A tryptophan on a helix of the bacterial protein PhnA offers a binder a broad aromatic surface, with glutamates, a glutamine and short glycine-containing loops nearby. Here a 90-residue helical minibinder is modified against that site, and each round of replacements is compared with the reference, the best design so far. All structures are computed, and every effect on binding is a judgement drawn from a model's rating of the predicted interface, with nothing measured.

Target sequence: MAKGYEAHQERLAEIGRLGKELGRRAGFACEWCGAKEELRPVDTAPERPVELEALLLLCRRCRDLYGGASEPPERLRHLEGALWSGEPVVARSAARLLRRLGAAWAEEVIEQAGIDLD

Starting binder: DPIWERFLRQLREENKDDPELIRKLDRIEEIVLEMPSSEEGKKEAKRIYREIAKRLKANYGDQLKRSPALREMLRILKEEIEEVFRRASQ

Backbone model:
Amino acid sequence: MAKGYEAHQERLAEIGRLGKELGRRAGFACEWCGAKEELRPVDTAPERPVELEALLLLCRRCRDLYGGASEPPERLRHLEGALWSGEPVVARSAARLLRRLGAAWAEEVIEQAGIDLD
Amino acid sequence: DPIWERFLRQLREENKDDPELIRKLDRIEEIVLEMPSSEEGKKEAKRIYREIAKRLKANYGDQLKRSPALREMLRILKEEIEEVFRRASQ
């Protein structure tokens, strides 16, 4: 087996071991929008060792958004709740998405919720 | 400002078993009293506010998501801090 294959498999196994803990943290729902279907982990720091604090649990739609899909910012107002999450990875990742998409409505909430993106 | 002082008293009482939060509340109060015209003080107050907000989001959890009143209390805290520095820069 090539070294790259083994490292990739080890990473997948570690994410899998964290999956139950991630599910409990997320209340078994999408951490951005609250949907309960098609939930999968997203690793926000793939260049670092796997850790729960860098994982998100997201539905299909939110995984598409994370991966670069666009939606009109006005259709994303339901993501405001994610900015108030007590999990830093959830609040920060939602804030980054909303800034990328130019959601002007989110800027005051990002400041109010104390989210540090620097 | 009686709203500001009452809010801080309430936060301290509700979170008395979180000494790190209490220290941050003490620190932000100290900064606004002693360094109100300092750019260094303004930067530090902003950093401490973010830390307070982060801990309150963790301590209150879903209550912050469901309660506009709790979010309003944070808004008032932020605005009062900013007003101190705005007045001092005139």

At the start, the binder's third helix supplies Tyr49, which hydrogen-bonds to the backbone of target Gln112, and Lys57, which hydrogen-bonds to the backbone of target Leu83 and Ala113. From the fourth helix, Arg71 and Leu74 lie against target Trp84.

## Round 1: Leu74 and Lys78

With Leu74→Met and Lys78→Phe, both in helix 4, the design comes out far ahead in the prediction and becomes the reference. Methionine takes over leucine's contact with target Trp84, and phenylalanine rests on target Glu111 and Gln112, as lysine did. Binder Arg71 also gains a salt bridge to target Glu80, and binder Lys65 reaches target Ser85.

Flexible methionine may mould itself better to the indole, while a phenyl ring may cover the methylene groups of the two polar side chains more fully. The pair arrives together, so neither can take the credit alone.

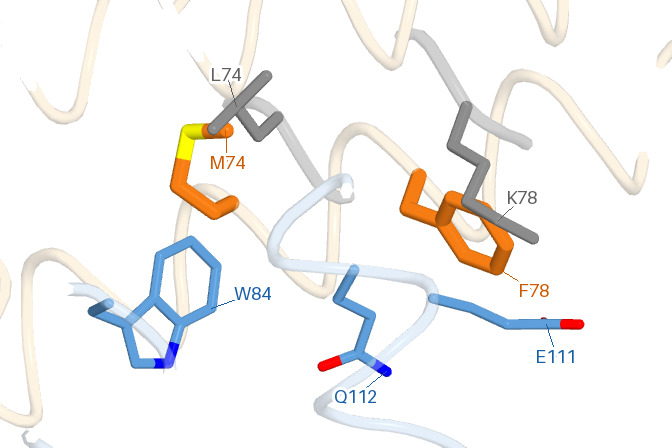
Leu74→Met and Lys78→Phe beside target Trp84, Glu111 and Gln112, with old side chains gray, new ones orange and target residues blue. The close-ups each come from a single predicted structure, whose polar contacts are dashed; only those that persist from model to model count as bonds in the text.

## Round 2: Glu79

Glu79→Arg, in helix 4, is inferior by the score and is dropped. The glutamate only grazes target Gln112, whereas arginine forms a salt bridge with target Glu108. Binder Lys46 pairs with target Glu111 too, but binder Glu82 now lies near that same negative charge. This repulsion may offset the new pairs, although the contacts do not settle the matter.

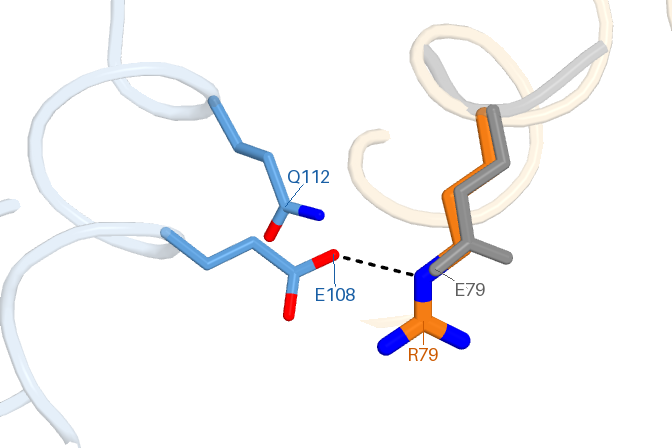
Glu79→Arg with target Glu108 and Gln112.

## Round 3: Leu64

Leu64→His puts the design far behind in the prediction. The leucine, in helix 3, sits against target Trp84, but histidine finds no lasting partner. The binder shifts, bringing its Arg66 to target Gly81 and its Met74 to target Ala113, while its Lys65 leaves target Ser85. A polar imidazole is probably a poor substitute for an aliphatic group beside the indole, and leucine stays.

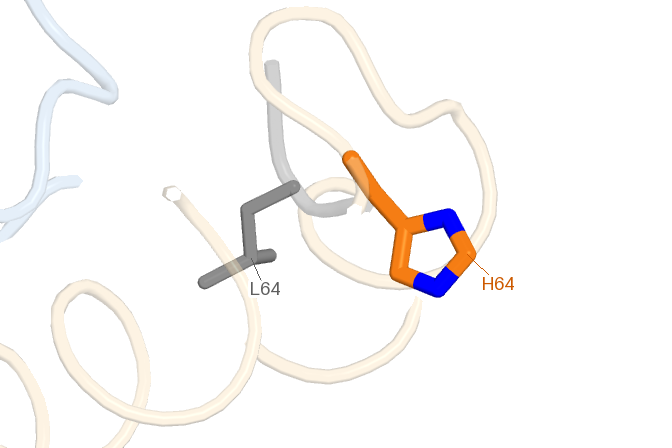
Leu64→His, with the old binder laid onto the new pose and no target residue close enough to draw.

## Round 4: Tyr49, Arg71 and Met74

The combination of Tyr49→Phe, Arg71→Lys and Met74→Ala is far inferior by the score and is discarded. The model cannot place this binder with confidence, so its contacts cannot be read. In the reference, Tyr49 bonds to the backbone of target Gln112, Arg71 pairs with target Glu80, and both Arg71 and Met74 touch target Trp84. Removing a hydroxyl, a guanidinium and most of a nonpolar side chain plausibly weakens several supports at once.

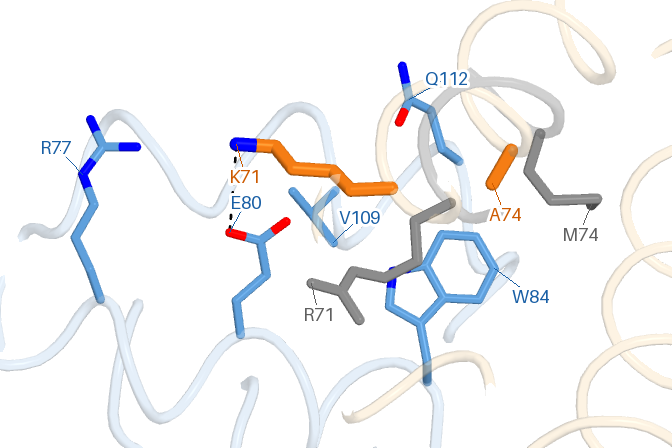
Arg71→Lys and Met74→Ala with target Arg77, Glu80, Trp84, Val109 and Gln112.

## Round 5: Ile28 and Arg75

Ile28→Leu with Arg75→Lys comes out behind in the prediction, and the reference stands. Position 28, in helix 2, has no stable target contact with either side chain. In helix 4, lysine keeps arginine's contact with target Gln112, adds one with Trp84 and forms a salt bridge to Glu80. Binder Lys54 also pairs with target Asp116. These gains do not explain the decline, which could stem from either replacement.

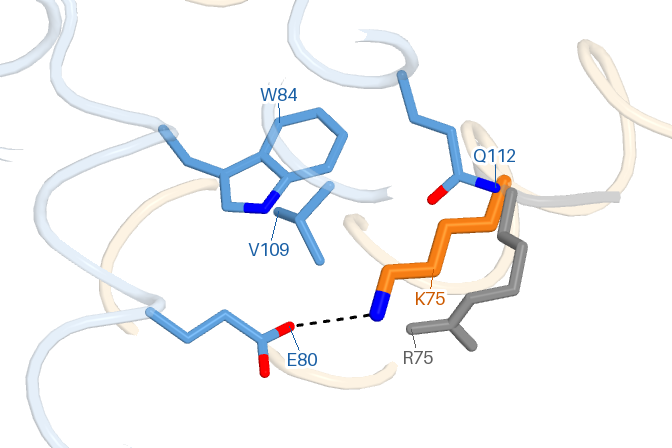
Arg75→Lys among target Glu80, Trp84, Val109 and Gln112.

## Round 6: Arg71

By the score, Arg71→Lys on its own is inferior, so arginine is retained. Lysine still lies on target Trp84 but loses the salt bridge to target Glu80, and a new hydrogen bond from binder Arg75 to target Gln112 apparently does not compensate. Since the charge is unchanged, the likely difference is arginine's longer reach and flat guanidinium, which let it serve both the ring and the carboxylate.

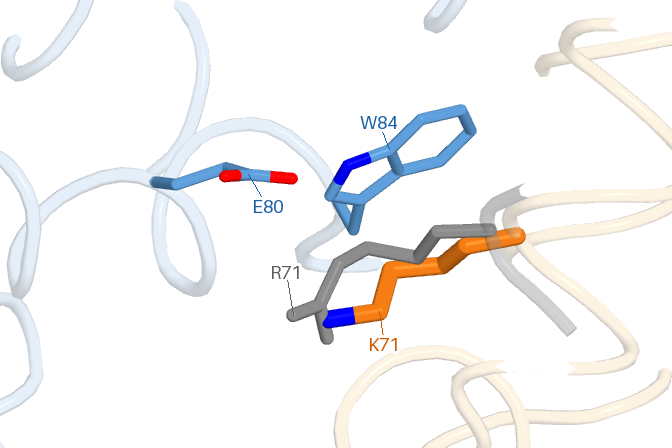
Arg71→Lys next to target Glu80 and Trp84.

## Round 7: Ala58

Ala58→Arg, in helix 3, comes out ahead in the prediction and is carried forward. Both side chains merely brush Gly86 in a target loop, so no new contact accounts for the gain. Added positive charge near an acidic surface is one possible reason.

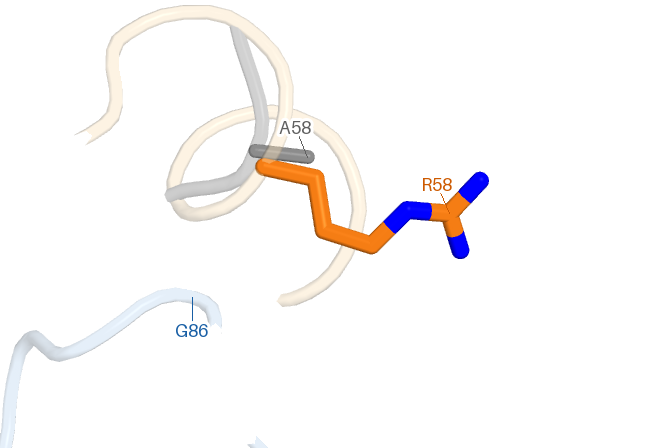
Ala58→Arg near target Gly86.

## Round 8: Tyr49, Arg50 and Met74

Together, Tyr49→Trp, Arg50→Lys and Met74→Gly leave the design far behind in the prediction, and none is kept. Tryptophan preserves the hydrogen bond to the backbone of target Gln112 but loses tyrosine's packing against that residue. Lysine touches target Gly114 as arginine did, and glycine gives up the contact with target Trp84.

Binder Ala53 and Lys57 settle against target Ala113, evidently without making up the loss. Glycine is a natural suspect, since it both uncovers the indole and tends to destabilize helices, but its share is not isolated.

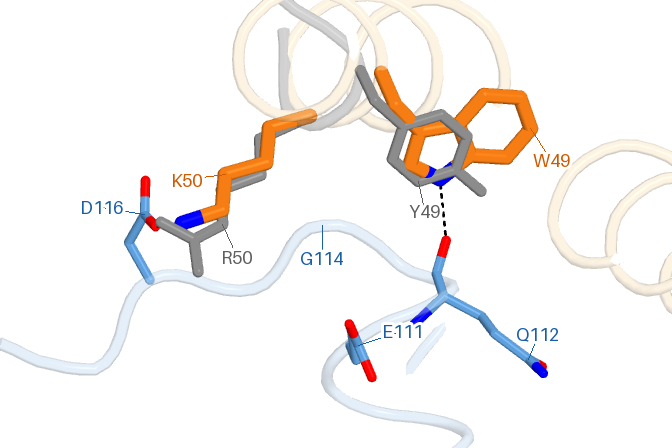
Tyr49→Trp and Arg50→Lys with target Glu111, Gln112, Gly114 and Asp116.

## Round 9: Phe7, Tyr49 and Phe78

A variant bearing Phe7→Leu, Tyr49→Phe and Phe78→Lys is far inferior by the score and is set aside. Position 7, in helix 1, is away from the interface. Lacking the hydroxyl, Phe49 loses both the hydrogen bond and the packing at target Gln112. Lys78 still touches that glutamine but no longer covers target Glu111.

Binder Lys57 leaves target Ser85, while binder Ala53 meets target Ala113 and binder Arg50 and Lys54 pair with target Asp116. The result suggests that such peripheral salt bridges cannot replace a close fit around the glutamine, though the three replacements cannot be separated.

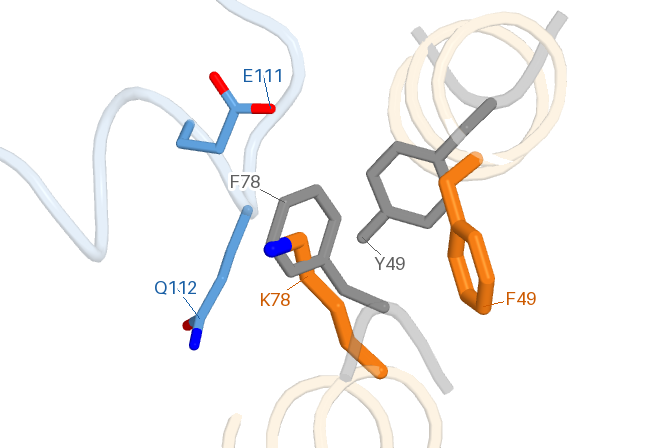
Tyr49→Phe and Phe78→Lys beside target Glu111 and Gln112.

## Round 10: Asn59, Arg75 and Glu79

Asn59→Lys, Arg75→Lys and Glu79→Arg jointly prove superior by the score, giving a new reference. Position 59, in helix 3, makes no stable target contact before or after. Lys75 again adds target Glu80 and Trp84 to the contact with Gln112. At position 79, a glutamate lying close to target Glu108 gives way to an arginine that pairs with it.

Better charge matching is a reasonable inference, but it is incomplete: Arg79 falls behind alone in round 2, as does Lys75 with Leu28 in round 5, despite the same salt bridges. Their value may depend on each other, on Lys59 or on the Arg58 now present.

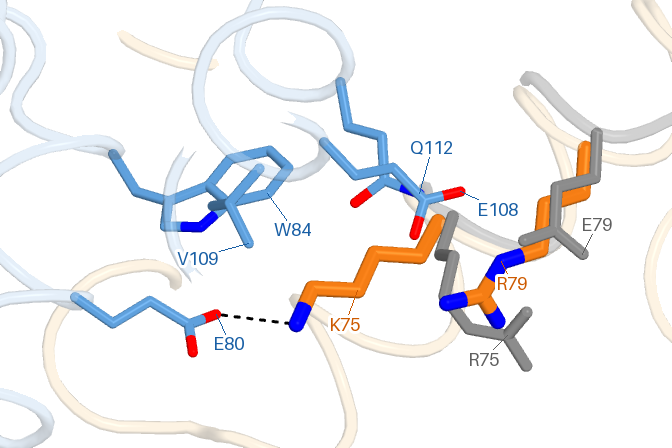
Arg75→Lys and Glu79→Arg with target Glu80, Trp84, Glu108, Val109 and Gln112.

## Round 11: Asp1, Arg50 and Gln63

The prediction places Asp1→Met, Arg50→Lys and Gln63→Leu behind the reference, which is unchanged. Neither the binder's N-terminal residue nor position 63 in helix 3 engages the target in either form. At position 50, arginine's packing on target Gly114 dwindles to lysine's faint contact with Gly114 and Asp116. That loosening may contribute, as may the two new nonpolar groups outside the interface.

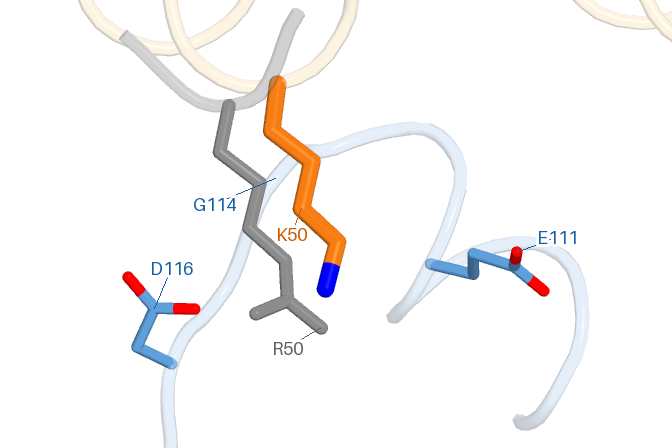
Arg50→Lys near target Glu111, Gly114 and Asp116.

## Round 12: Lys46, Lys65 and Arg71

With Lys46→Arg, Lys65→Phe and Arg71→Pro, the design is far inferior by the score and goes no further. In helix 3, Arg46 loses lysine's marginal contact with target Glu111, and Phe65 abandons target Gly81 and Ser85. Proline still touches target Trp84 but cannot pair with Glu80, and its lack of a backbone NH may disturb helix 4. The salt bridge from binder Arg79 to target Glu108 also disappears. Losses this widespread probably outweigh the relief of binder Glu82 moving away from target Glu111.

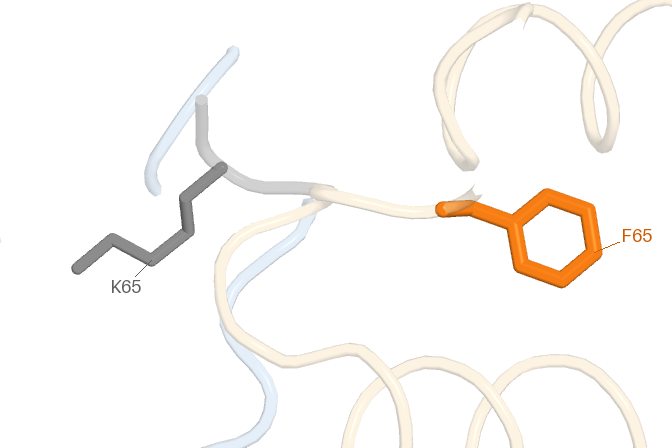
Lys65→Phe, with the old binder laid onto the new pose and no target residue within drawing range.

## Round 13: Arg50

Tested alone, Arg50→Lys comes out behind in the prediction and is not adopted. Lysine maintains the contact with target Gly114 and even gains a salt bridge to target Asp116, so the contacts offer no clear cause. Arginine's broad guanidinium may simply lie better against the exposed backbone of a glycine loop.

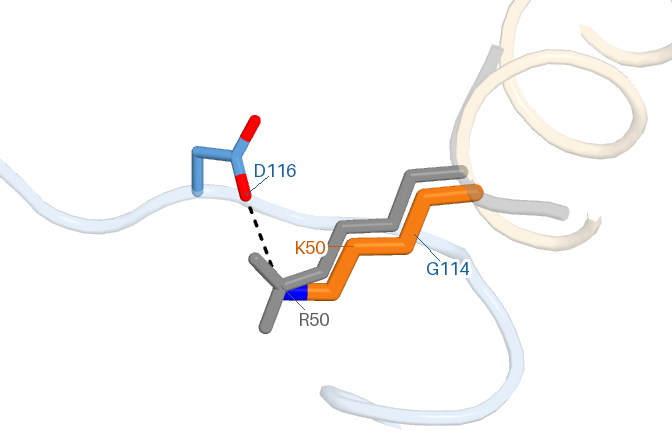
Arg50→Lys with target Gly114 and Asp116.

## Round 14: Lys16

Lys16→Pro, in a binder loop, is inferior by the score, and lysine remains. Neither residue holds a contact with the target. Any effect is presumably indirect, perhaps through the loop's geometry or the lost positive charge.

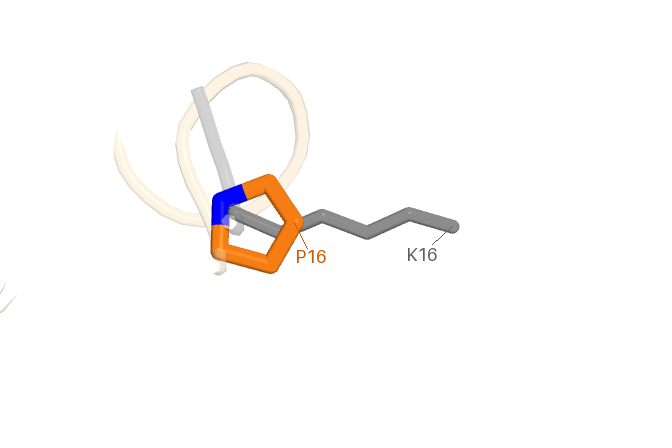
Lys16→Pro, with no target residue near enough to draw.

## Round 15: Lys24 and Glu30

Lys24→Leu and Glu30→Arg together trail the reference in the prediction and are dropped. Both positions lie in helix 2 and lack stable target contacts before and after. The interface does not explain the result, which may reflect altered interactions within the binder.

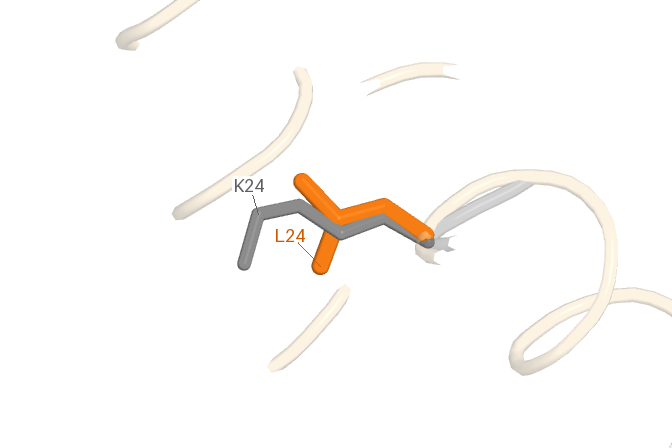
Lys24→Leu, too far from the target for any of its residues to be drawn.

## Round 16: Lys57, Leu64 and Lys65

Lys57→Tyr, Leu64→Asn and Lys65→Asn, all in helix 3, put the design far behind in the prediction, and the reference holds. No reliable placement of the binder emerges. In the reference, Lys57 bonds to the backbone of target Leu83 and Ala113 and touches Trp84 and Ser85, Leu64 meets Trp84, and Lys65 lies on Gly81 and Ser85. Tyrosine is unlikely to reproduce the ammonium group's hydrogen bonds, and short, polar asparagines probably cover the surface poorly.

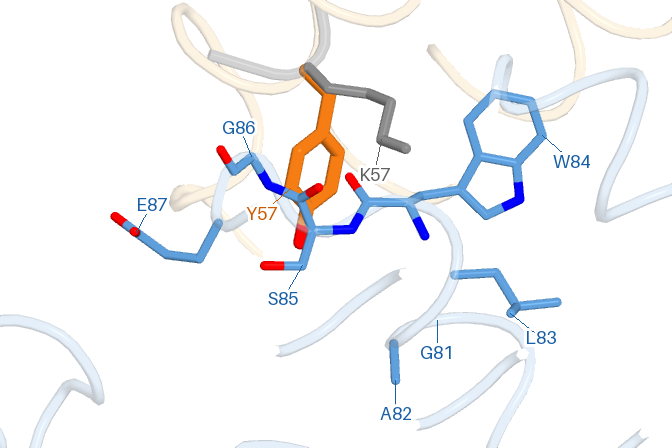
Lys57→Tyr, with the variant laid onto the earlier design's pose beside target Gly81 through Glu87, including Trp84.

## The resulting design

The best design is the reference from round 10, carrying Ala58→Arg, Asn59→Lys, Leu74→Met, Arg75→Lys, Lys78→Phe and Glu79→Arg. It is far superior to the start by the score, and its interface is predicted with confidence.

Final binder: DPIWERFLRQLREENKDDPELIRKLDRIEEIVLEMPSSEEGKKEAKRIYREIAKRLKRKYGDQLKRSPALREMMKILFREIEEVFRRASQ

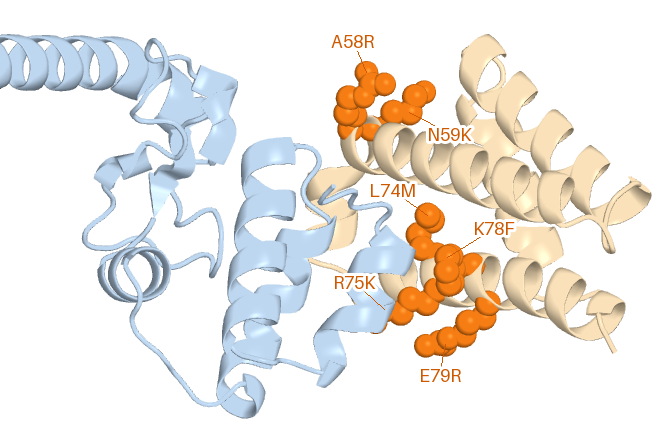
The whole final complex, with the target pale blue, the binder pale orange and side chains that differ from the start as orange spheres.

## What this target wants

The predictions favor a binder that encloses target Trp84, using nonpolar Leu64 and Met74 alongside the long side chains of Lys57, Arg71 and Lys75. Around target Gln112 they favor binder Tyr49, with its hydroxyl, and Phe78, though both are tested only alongside other replacements. Binder Lys57 ties two stretches of target backbone together, while Lys65 and Arg50 cover target Gly81 and Gly114, respectively.

Positive side chains suit the acidic rim, but identity and context matter. Arginine is preferred to lysine at binder positions 50 and 71, and to alanine at 58. Lys75 and Arg79, facing target Glu80 and Glu108, are favored only as part of a set with Lys59. Binder Glu82 remains near target Glu108 and Glu111, a possible repulsion left untested.

The predictions argue against polar residues at binder position 64, against variants that shrink Met74 or put proline at 71, and against assuming that an extra salt bridge is a gain or a distant replacement harmless.